Mutations in an antibody Fv against a Neisseriaceae DNA repair protein

The starting design is an antibody Fv that sits across a helix and the neighbouring strands and loops of a DNA repair protein from Neisseriaceae. All structures here are model-generated, and all effects on binding are predicted from them, not measured.

Target: MNDLLSYKGYEGTVQYSKEDDCLHGRVLHIRSVLGYGGETLAEVKAMFEQAVDEYLVMCAEEGISPEKPYKGSLNVRLGAELHRQAAAMAARQHTSLNDLIVQAVERQVRETLPA

Starting design: VH: QVQLVQSGAEVKKPGSSVKVSCKASGGDVNRLIIGWVRQAPGQGLEWVGSVSFRNGRTNYARKFQGRVTITADKSSNIAYMELTSLRFEDTAVYYCARIGNPHIRLSILLGRPRFDVWGQGTTVTVSS VL: QSALTQPPSASGSPGQSVTISCTGTYNDVDLINLVSWYQQHAGKVPKLMIFEATKRPSGVPDRFSGSKSGNTASLTVSGLQAEDEADYYCSSLITWKKVWVFGGGTKLTVL

Predicted structure:
């Protein structure tokens, strides 16, 4: 899970292309498609950072808010029974269902996060 | 709404050059990316290259690298494709097409690229 | 060789459904996700039918649908009509090279 490039809040992949004997990747978790490539890992990192910078500059010049890969909001489907159980638990704890879910995810992430 | 109108048919000899024009009108043409796609008789569609009106950046198919020059003239809203050292195999209909997302103000290759507006085609015949 | 492979032909009878495949042969994570489909009647310019693998532009009948699974995008024409007889091309962008590719085309015959 630590194989991603990271720059200014964006993450990107690195993959090998046998056909072109080079490295390439894309920026993750946004609808815009930002690809980059290079012959070395150092070049790929530079091209990833350049792709992000060019995207941000273009957004600024056009007055458009850049897409953010993680907004902190998502839809989940719990299924009817788990939804009922979670809602009942949140009520007993005098918290919201949302807060219960956030704390559960925080606990799971903390327990599995690499040192 | 963008419309693309191309120059007329050309008959050329092997070894010569051809320059096809593609005039864009309607909409915000300064943010267009124009791609060139050709089709030889009885054959499929083949990408030649592209140009951005915004910054003049080009991308060419490897097959045409060194023989093709694609330009965009913001002042006239015309894109040009010039192909040199013509061969019999270059006989084809040459289309220009808009590359973009119809909802993108910027007309760049972000998100949902496709060829959504097509010119009428320019027949180029290479014959001795 | 193209990075996208289509069968050279497909056929169906009026009212039936026909599916045309477009299989990626190039290792690019977006190749199938960015597939567009084009219809070309004989002597006419191509027309965009599907983009981003599954999305249909305004004005295209809903009997044309796109799908994807694994390394294959598919165009399905349901309720087949005589005017659907045409050549169909898939296309995509290899994003990191900024290079477009087209499949070889599929001639759809209405029997």
């Amino acid at each position: 899970m630590n194989d991603l490039l990271s720059y200014k809040g964006y993450e990107g992949t690195v993959q090998y292309s046998k056909e072109d004997d080079c490295l390439h990747g894309r920026v993750l978790h946004i609808r815009s498609v930002l690809g980059y490539g290079g012959e070395t890992l150092a070049e790929v990192k530079a091209m990833f950072e350049q792709a992000v910078d060019e995207y941000l500059v273009m957004c600024a010049e056009e007055g458009i808010s850049p897409e953010k890969p993680y907004k902190g909001s998502l839809n989940v489907r719990l299924g009817a029974e788990l939804h009922r159980q979670a809602a009942a638990m949140a009520a007993r704890q005098h918290t919201s269902l949302n807060d219960l879910i956030v704390q559960a995810v925080e606990r799971q992430v903390r327990e599995t996060l690499p040192a | 709404q963008v419309q693309l109108v191309q120059s007329g048919a050309e008959v050329k000899k092997p070894g010569s050059s051809v320059k096809v024009s593609c005039k864009a009108s309607g909409g915000d043409v300064n943010r267009l990316i124009i791609g060139w796609v050709r089709q030889a008789p009885g054959q499929g569609l083949e990408w030649v290259g592209s140009v951005s009106f915004r910054n003049g950046r080009t991308n060419y198919a490897r097959k045409f690298q060194g023989r093709v020059t694609i330009t965009a003239d913001k002042s006239s809203n015309i894109a040009y494709m010039e192909l040199t050292s013509l061969r019999f195999e270059d006989t084809a209909v040459y289309y220009c097409a808009r590359i973009g997302n119809p909802h993108i103000r910027l007309s760049i290759l972000l998100g949902r690229p496709r060829f959504d507006v097509w010119g009428q085609g320019t027949t180029v015949t290479v014959s001795s | 060789q193209s990075a996208l492979t289509q069968p050279p032909s497909a056929s169906g009878s009026p009212g039936q459904s026909v599916t045309i495949s477009c299989t990626g042969t190039y290792n690019d994570v977006d190749l199938i996700n960015l597939v567009s489909w084009y219809q070309q009647h004989a002597g006419k310019v191509p027309k965009l039918m599907i983009f981003e693998a599954t999305k249909r532009p305004s004005g295209v009948p809903d009997r044309f649908s796109g799908s994807k699974s694994g390394n294959t995008a598919s165009l399905t024409v349901s309720g087949l009509q005589a005017e659907d007889e045409a050549d169909y091309y898939c296309s995509s962008l290899i994003t990191w090279k900024k290079v477009w590719v087209f499949g070889g085309g599929t001639k759809l015959t209405v029997l």

Binder residues are marked HC (heavy chain) or LC (light chain) and numbered sequentially along each chain. HC Arg31 and HC Arg54 form salt bridges with glutamates on the target helix, while CDR-H3 rests against target Tyr55 and Met58. The light chain covers the strands and the acidic loop around target Asp20.

1. Alanine goes in place of HC Leu106, which has no steady contact, leucine in place of HC Gly111, which grazes target Ser32, and lysine in place of LC Tyr26, which rests on target Glu19. The modelled interaction is about the same, and the starting design remains the parent. HC Leu111 lies against target Ser32 and Met58, while LC Lys26 only brushes target Glu19, so gain and loss may cancel.

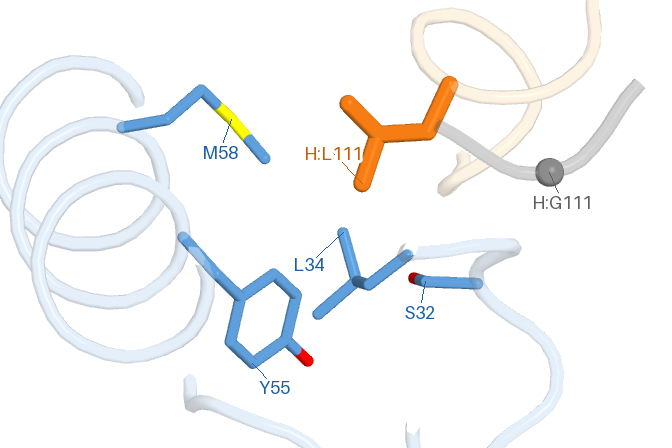
Leucine in place of HC Gly111 near target Ser32 and Met58, with the old residue gray, the new orange and the target blue. These views use one predicted model apiece and draw its polar contacts as dashes; the text goes by what most predictions agree on, which may be fewer bonds.

2. This trial puts proline in place of both HC Leu110 and LC Tyr26, which touch target Tyr55 and Glu19 respectively, and phenylalanine in place of LC Asp30, which pairs with target Arg26. The modelled interaction gets weaker, and the parent stays. No reliable pose emerges; a lost salt bridge or proline-distorted loops could be responsible.

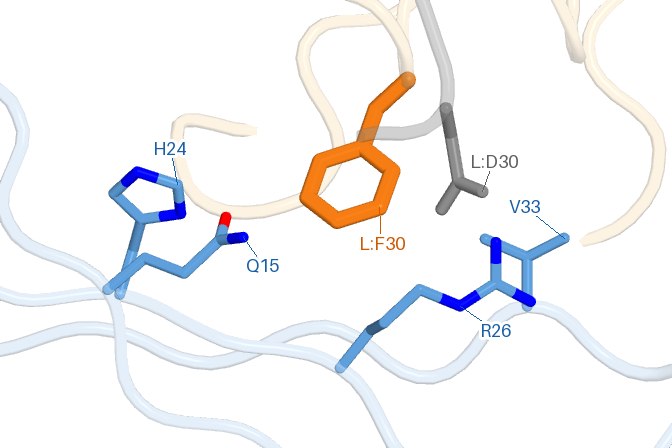
Phenylalanine in place of LC Asp30, with target Arg26 and Val33.

3. The mutations are aspartate in place of HC Arg112, near the like-charged target Arg31, and threonine in place of both LC Tyr26, on target Glu19, and LC Trp96, nestled against target Ser17, Asp20, Cys22, His24 and Tyr36. Predicted binding weakens, so all are dropped. The variant cannot be placed with confidence, but losing the broad indole surface plausibly outweighs any relief of repulsion.

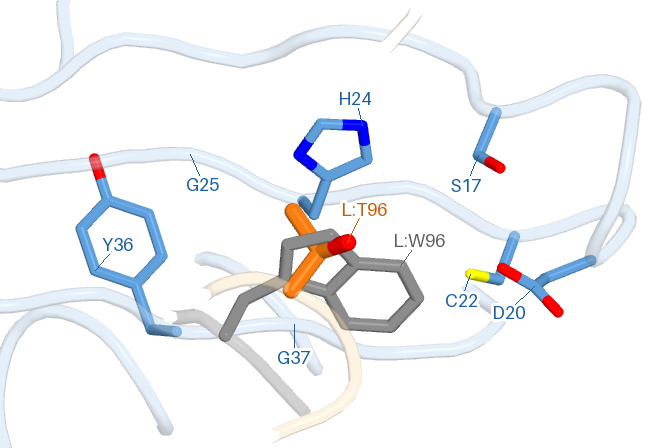
Threonine in place of LC Trp96, with target Cys22, His24 and Tyr36.

4. Methionine goes in place of HC Ile108, which contacts target Met58, and phenylalanine in place of HC Gly111, which grazes target Ser32. With little change in the modelled interaction, the parent is retained. HC Met108 keeps the old contact, HC Phe111 merely brushes target Val33, and HC Arg57 gains a salt bridge to target Glu54. The added bulk apparently buries little surface.

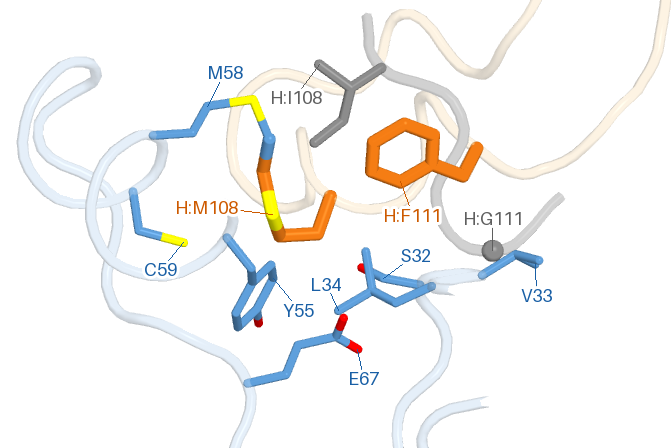
Methionine in place of HC Ile108 and phenylalanine in place of HC Gly111, with target Val33 and Met58.

5. This variant has leucine in place of HC Arg54, which pairs with target Glu61 and Glu62, arginine in place of HC Ile108, on target Met58, and glutamate in place of LC Asp30, the partner of target Arg26. Its modelled interaction is weaker, and it is discarded. Without a dependable pose, lost salt bridges and a charge on a nonpolar patch are only possible causes.

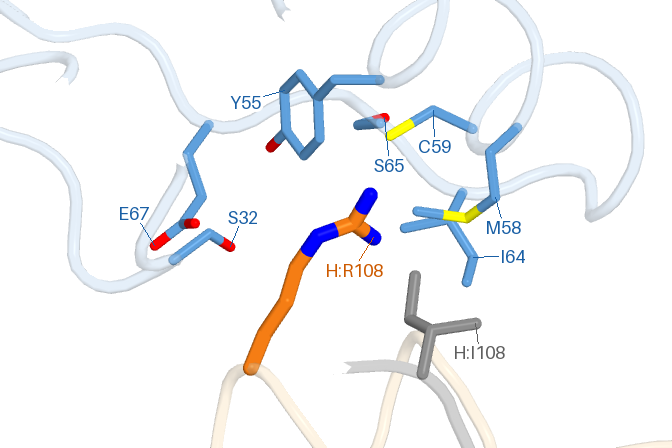
Arginine in place of HC Ile108, with target Tyr55 and Met58.

6. Valine goes in place of HC Ile104 and glutamine in place of HC Arg105; neither original residue holds a steady contact. The modelled interaction gets stronger, making this the parent. The new residues also lack steady contacts, so the effect seems indirect. HC Arg57 gains a salt bridge to target Glu54, although HC Arg54 loses its bridge to target Glu62 and LC Lys55 approaches the like-charged target Arg31.

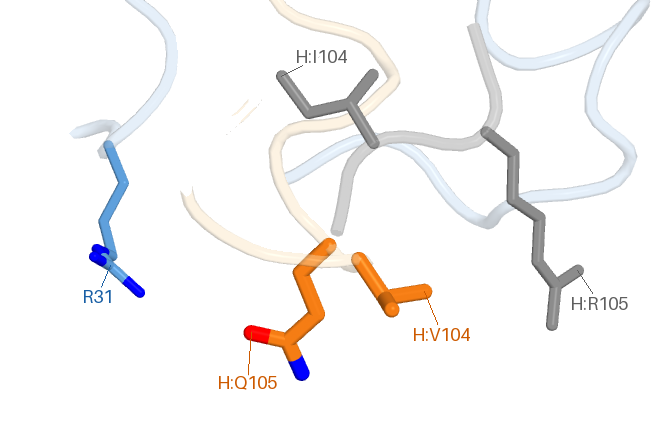
Valine in place of HC Ile104 and glutamine in place of HC Arg105, with target Arg31.

7. The trial puts leucine in place of LC Tyr26, which touches target Glu19 and hydrogen-bonds to target Asp20, and lysine in place of LC Trp96, which covers the patch around target His24 and Tyr36. The modelled interaction becomes far weaker, and the parent stands. No trustworthy pose results. As in trial 3, aromatic packing is probably lost, though the two positions' effects cannot be separated.

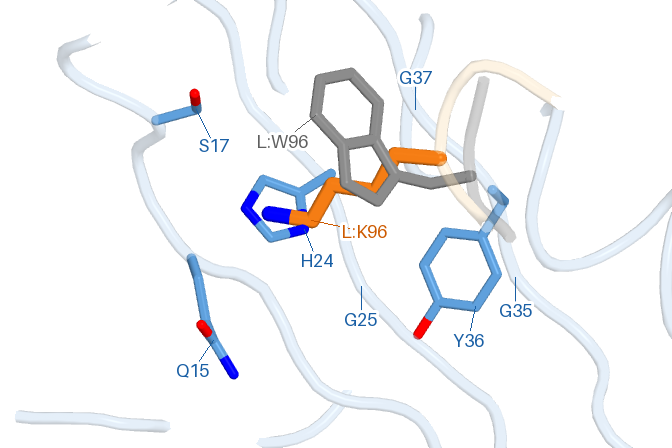
Lysine in place of LC Trp96, with target Ser17, His24 and Tyr36.

8. Aspartate goes in place of HC Leu109, which skims target Ser32, Val33 and Met58, and tryptophan in place of LC Lys55, near target Arg31. Predicted binding is essentially unchanged, and neither is kept. In a shifted pose, HC Asp109 has no steady contact, while LC Trp55 reaches target Arg110 and Leu113. CDR-H3 gains packing on target Arg31 and Val33, but LC Trp96 leaves target Gly35, suggesting an even exchange.

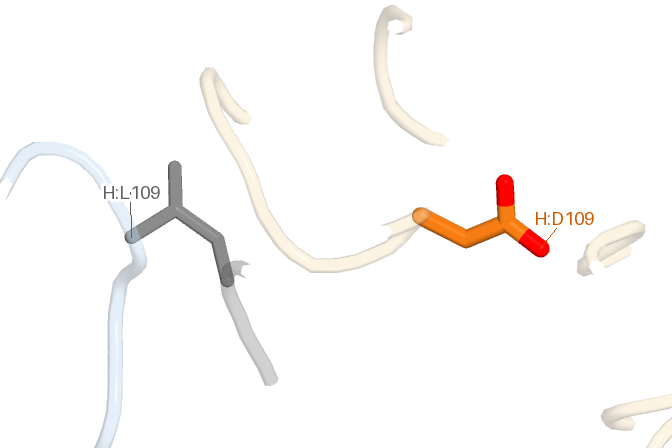
Aspartate in place of HC Leu109, with no target residue close enough to draw.

9. The mutations are glutamate in place of HC Ile99, lysine in place of HC Gln105 and proline in place of HC Ile108. Only the last of the old residues has a contact, a light one with target Met58. The modelled interaction holds about level, leaving the parent as it is. The pose moves: HC Lys105 skims target Arg31 to Val33, and the other new residues make no steady contact. HC Leu106 and HC Leu110 reach target Ile64 and Glu62 respectively, without evident net benefit.

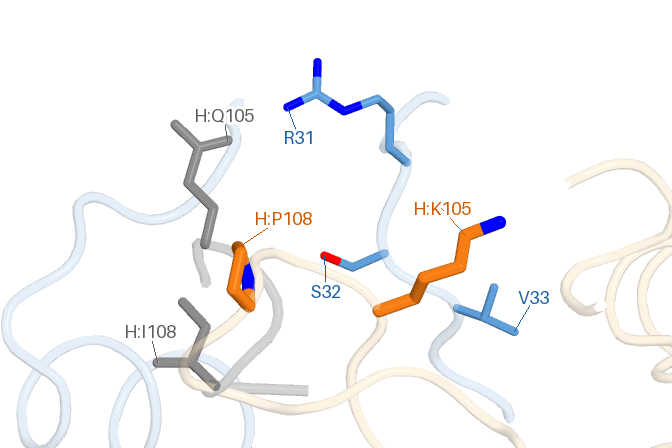
Lysine in place of HC Gln105 and proline in place of HC Ile108, with target Arg31, Ser32 and Val33.

10. Proline goes in place of both HC Ile108, which grazes target Met58, and HC Arg114, which has no steady partner. A stronger modelled interaction makes this the parent. The pose shifts, with HC Pro108 brushing target Val33, HC Arg54 settling on target Glu61 and LC Asp30 on target Val33, while LC Trp96 leaves target Ser17. Proline restricts the backbone, so the pair may favor a better-fitting loop shape.

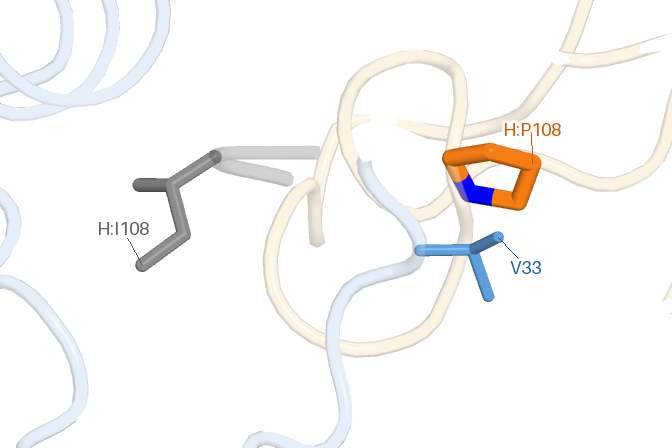
Proline in place of HC Ile108, with target Val33.

11. This trial puts glutamate in place of both HC Ile99 and HC Gly100, and alanine in place of LC Leu93. None of the old residues steadily touches the target. The modelled interaction gets far stronger, and all three mutations are carried forward. The new residues likewise lack steady contacts, but HC His103 gains hydrogen bonds to target Gly35 (backbone to backbone) and Glu54, and HC Val104 reaches target Ala51. LC Thr95 loses target Val33. Together the mutations probably reshape CDR-H3 from its base.

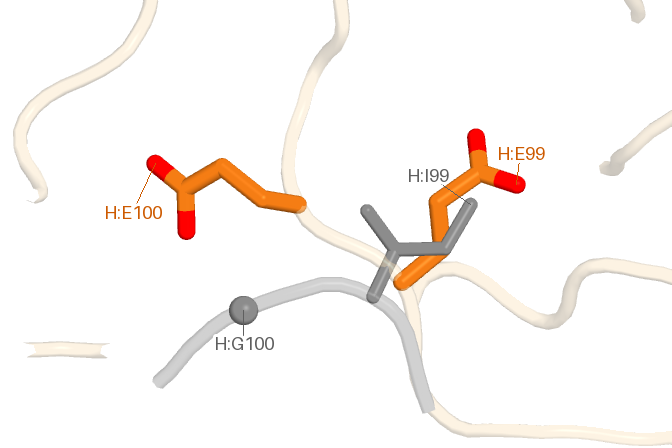
Glutamate in place of HC Ile99 and HC Gly100, with no target residue close enough to draw.

12. Phenylalanine goes in place of HC Val104, which sits among target Leu34, Ala51, Glu54, Tyr55 and Met58, and glycine in place of HC Leu110, which lies against target Glu62 and Ile64. The modelled interaction is much weaker, so the parent is kept. HC Phe104 retains only target Leu34 and Met58, HC Gly110 has no steady contact, and HC Leu106 moves from the helix to target Ser32 and Val33. The ring may be too large for this hollow, and the missing leucine may add to the loss.

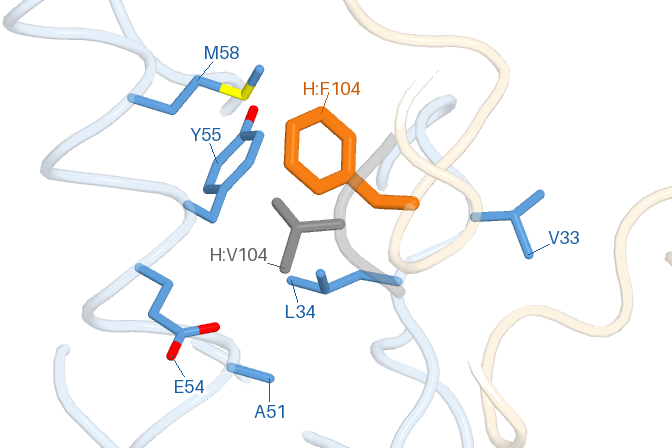
Phenylalanine in place of HC Val104, with target Leu34, Ala51 and Met58.

13. The variant carries tryptophan in place of HC Val104, in that same hollow, and lysine in place of LC Asp30, which pairs with target Arg26 and touches target Val33. Predicted binding weakens sharply, and both are dropped. HC Trp104 reaches only target Leu34 and Met58, while LC Lys30 sets a positive charge against target Arg26. Poor fit and repulsion could both contribute.

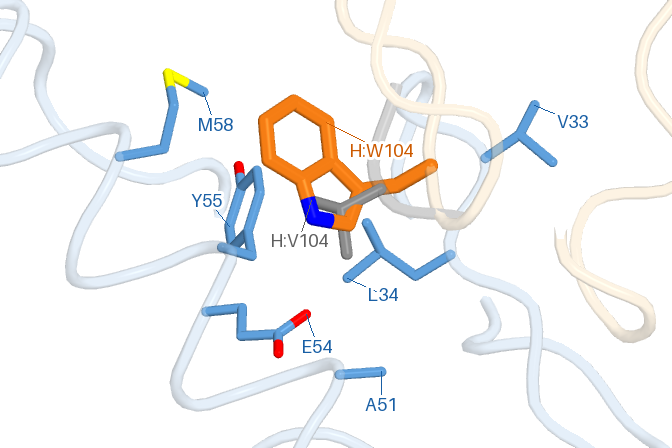
Tryptophan in place of HC Val104, with target Leu34, Tyr55 and Met58.

14. Threonine goes in place of HC Arg54, now paired with target Glu54 and Glu61, and tyrosine in place of HC Leu110, on target Glu62 and Ile64. The modelled interaction weakens, and the parent remains. HC Thr54 has no steady partner, HC Tyr110 keeps only target Ile64, and HC Leu109 loses target Ile64 and Glu67. The cost likely reflects missing salt bridges, looser packing or both.

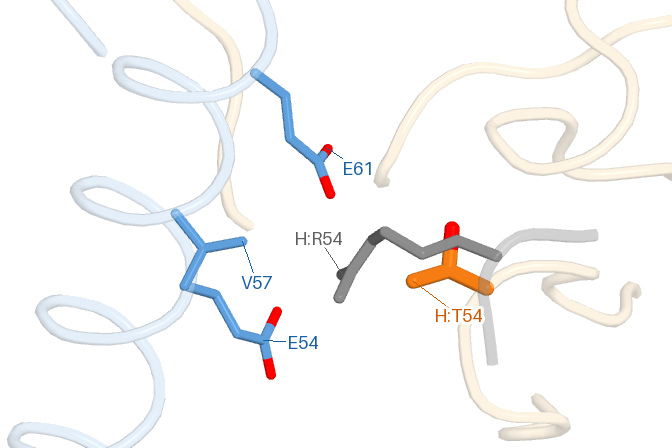
Threonine in place of HC Arg54, with target Glu54, Val57 and Glu61.

15. This trial puts threonine in place of HC Arg57, paired with target Glu54, and isoleucine in place of both HC Val104, in the hollow, and HC Pro108, which rests on target Arg31 and hydrogen-bonds to it through the backbone. The result is a weaker modelled interaction, and none is adopted. HC Ile104 keeps the valine's contacts, but HC Thr57 loses the salt bridge, and HC Ile108 moves to target Ile64 as HC Leu110 loses its packing. Those two mutations seem the likelier causes.

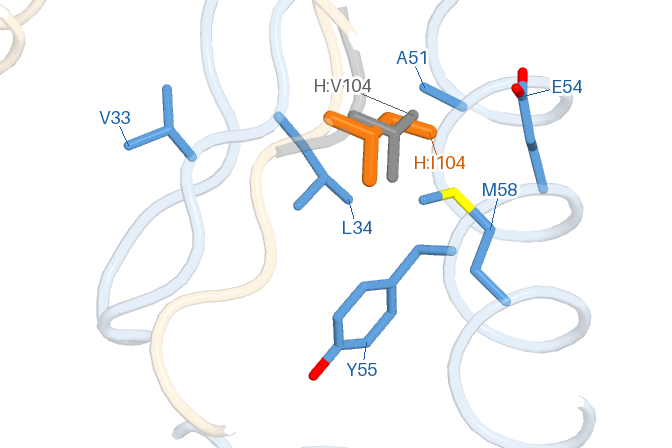
Isoleucine in place of HC Val104, with target Leu34, Ala51 and Tyr55.

The best design comes from trial 11 and is predicted to bind far more strongly than the start. It combines HC Glu99, Glu100, Val104, Gln105, Pro108 and Pro114 with LC Ala93.

Final design: VH: QVQLVQSGAEVKKPGSSVKVSCKASGGDVNRLIIGWVRQAPGQGLEWVGSVSFRNGRTNYARKFQGRVTITADKSSNIAYMELTSLRFEDTAVYYCAREENPHVQLSPLLGRPPFDVWGQGTTVTVSS VL: QSALTQPPSASGSPGQSVTISCTGTYNDVDLINLVSWYQQHAGKVPKLMIFEATKRPSGVPDRFSGSKSGNTASLTVSGLQAEDEADYYCSSAITWKKVWVFGGGTKLTVL

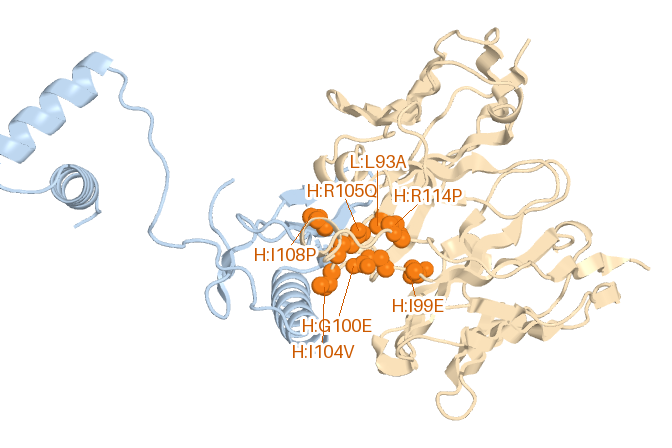
The final complex, with the target pale blue, the binder pale orange and side chains that differ from the start as orange spheres.

The predictions favor arginines at HC 31, 54, 57 and 112 facing target Glu54, Glu61 and Glu62, and a compact nonpolar residue at HC 104 between strand and helix. Leucines at HC 106, 109 and 110 extend the packing, while the backbone of HC 103 and 105 pairs with target Gly35 and Val33. On the light chain, they favor an acid at LC 30 opposite target Arg26 and a broad aromatic at LC 96. Every predicted gain comes from mutating residues with little direct contact, suggesting that CDR-H3 shape matters greatly. Although tested only in combinations, the changes to avoid appear to be large rings at HC 104, loss of the charge pairs, and replacement of HC Leu110 or LC Trp96.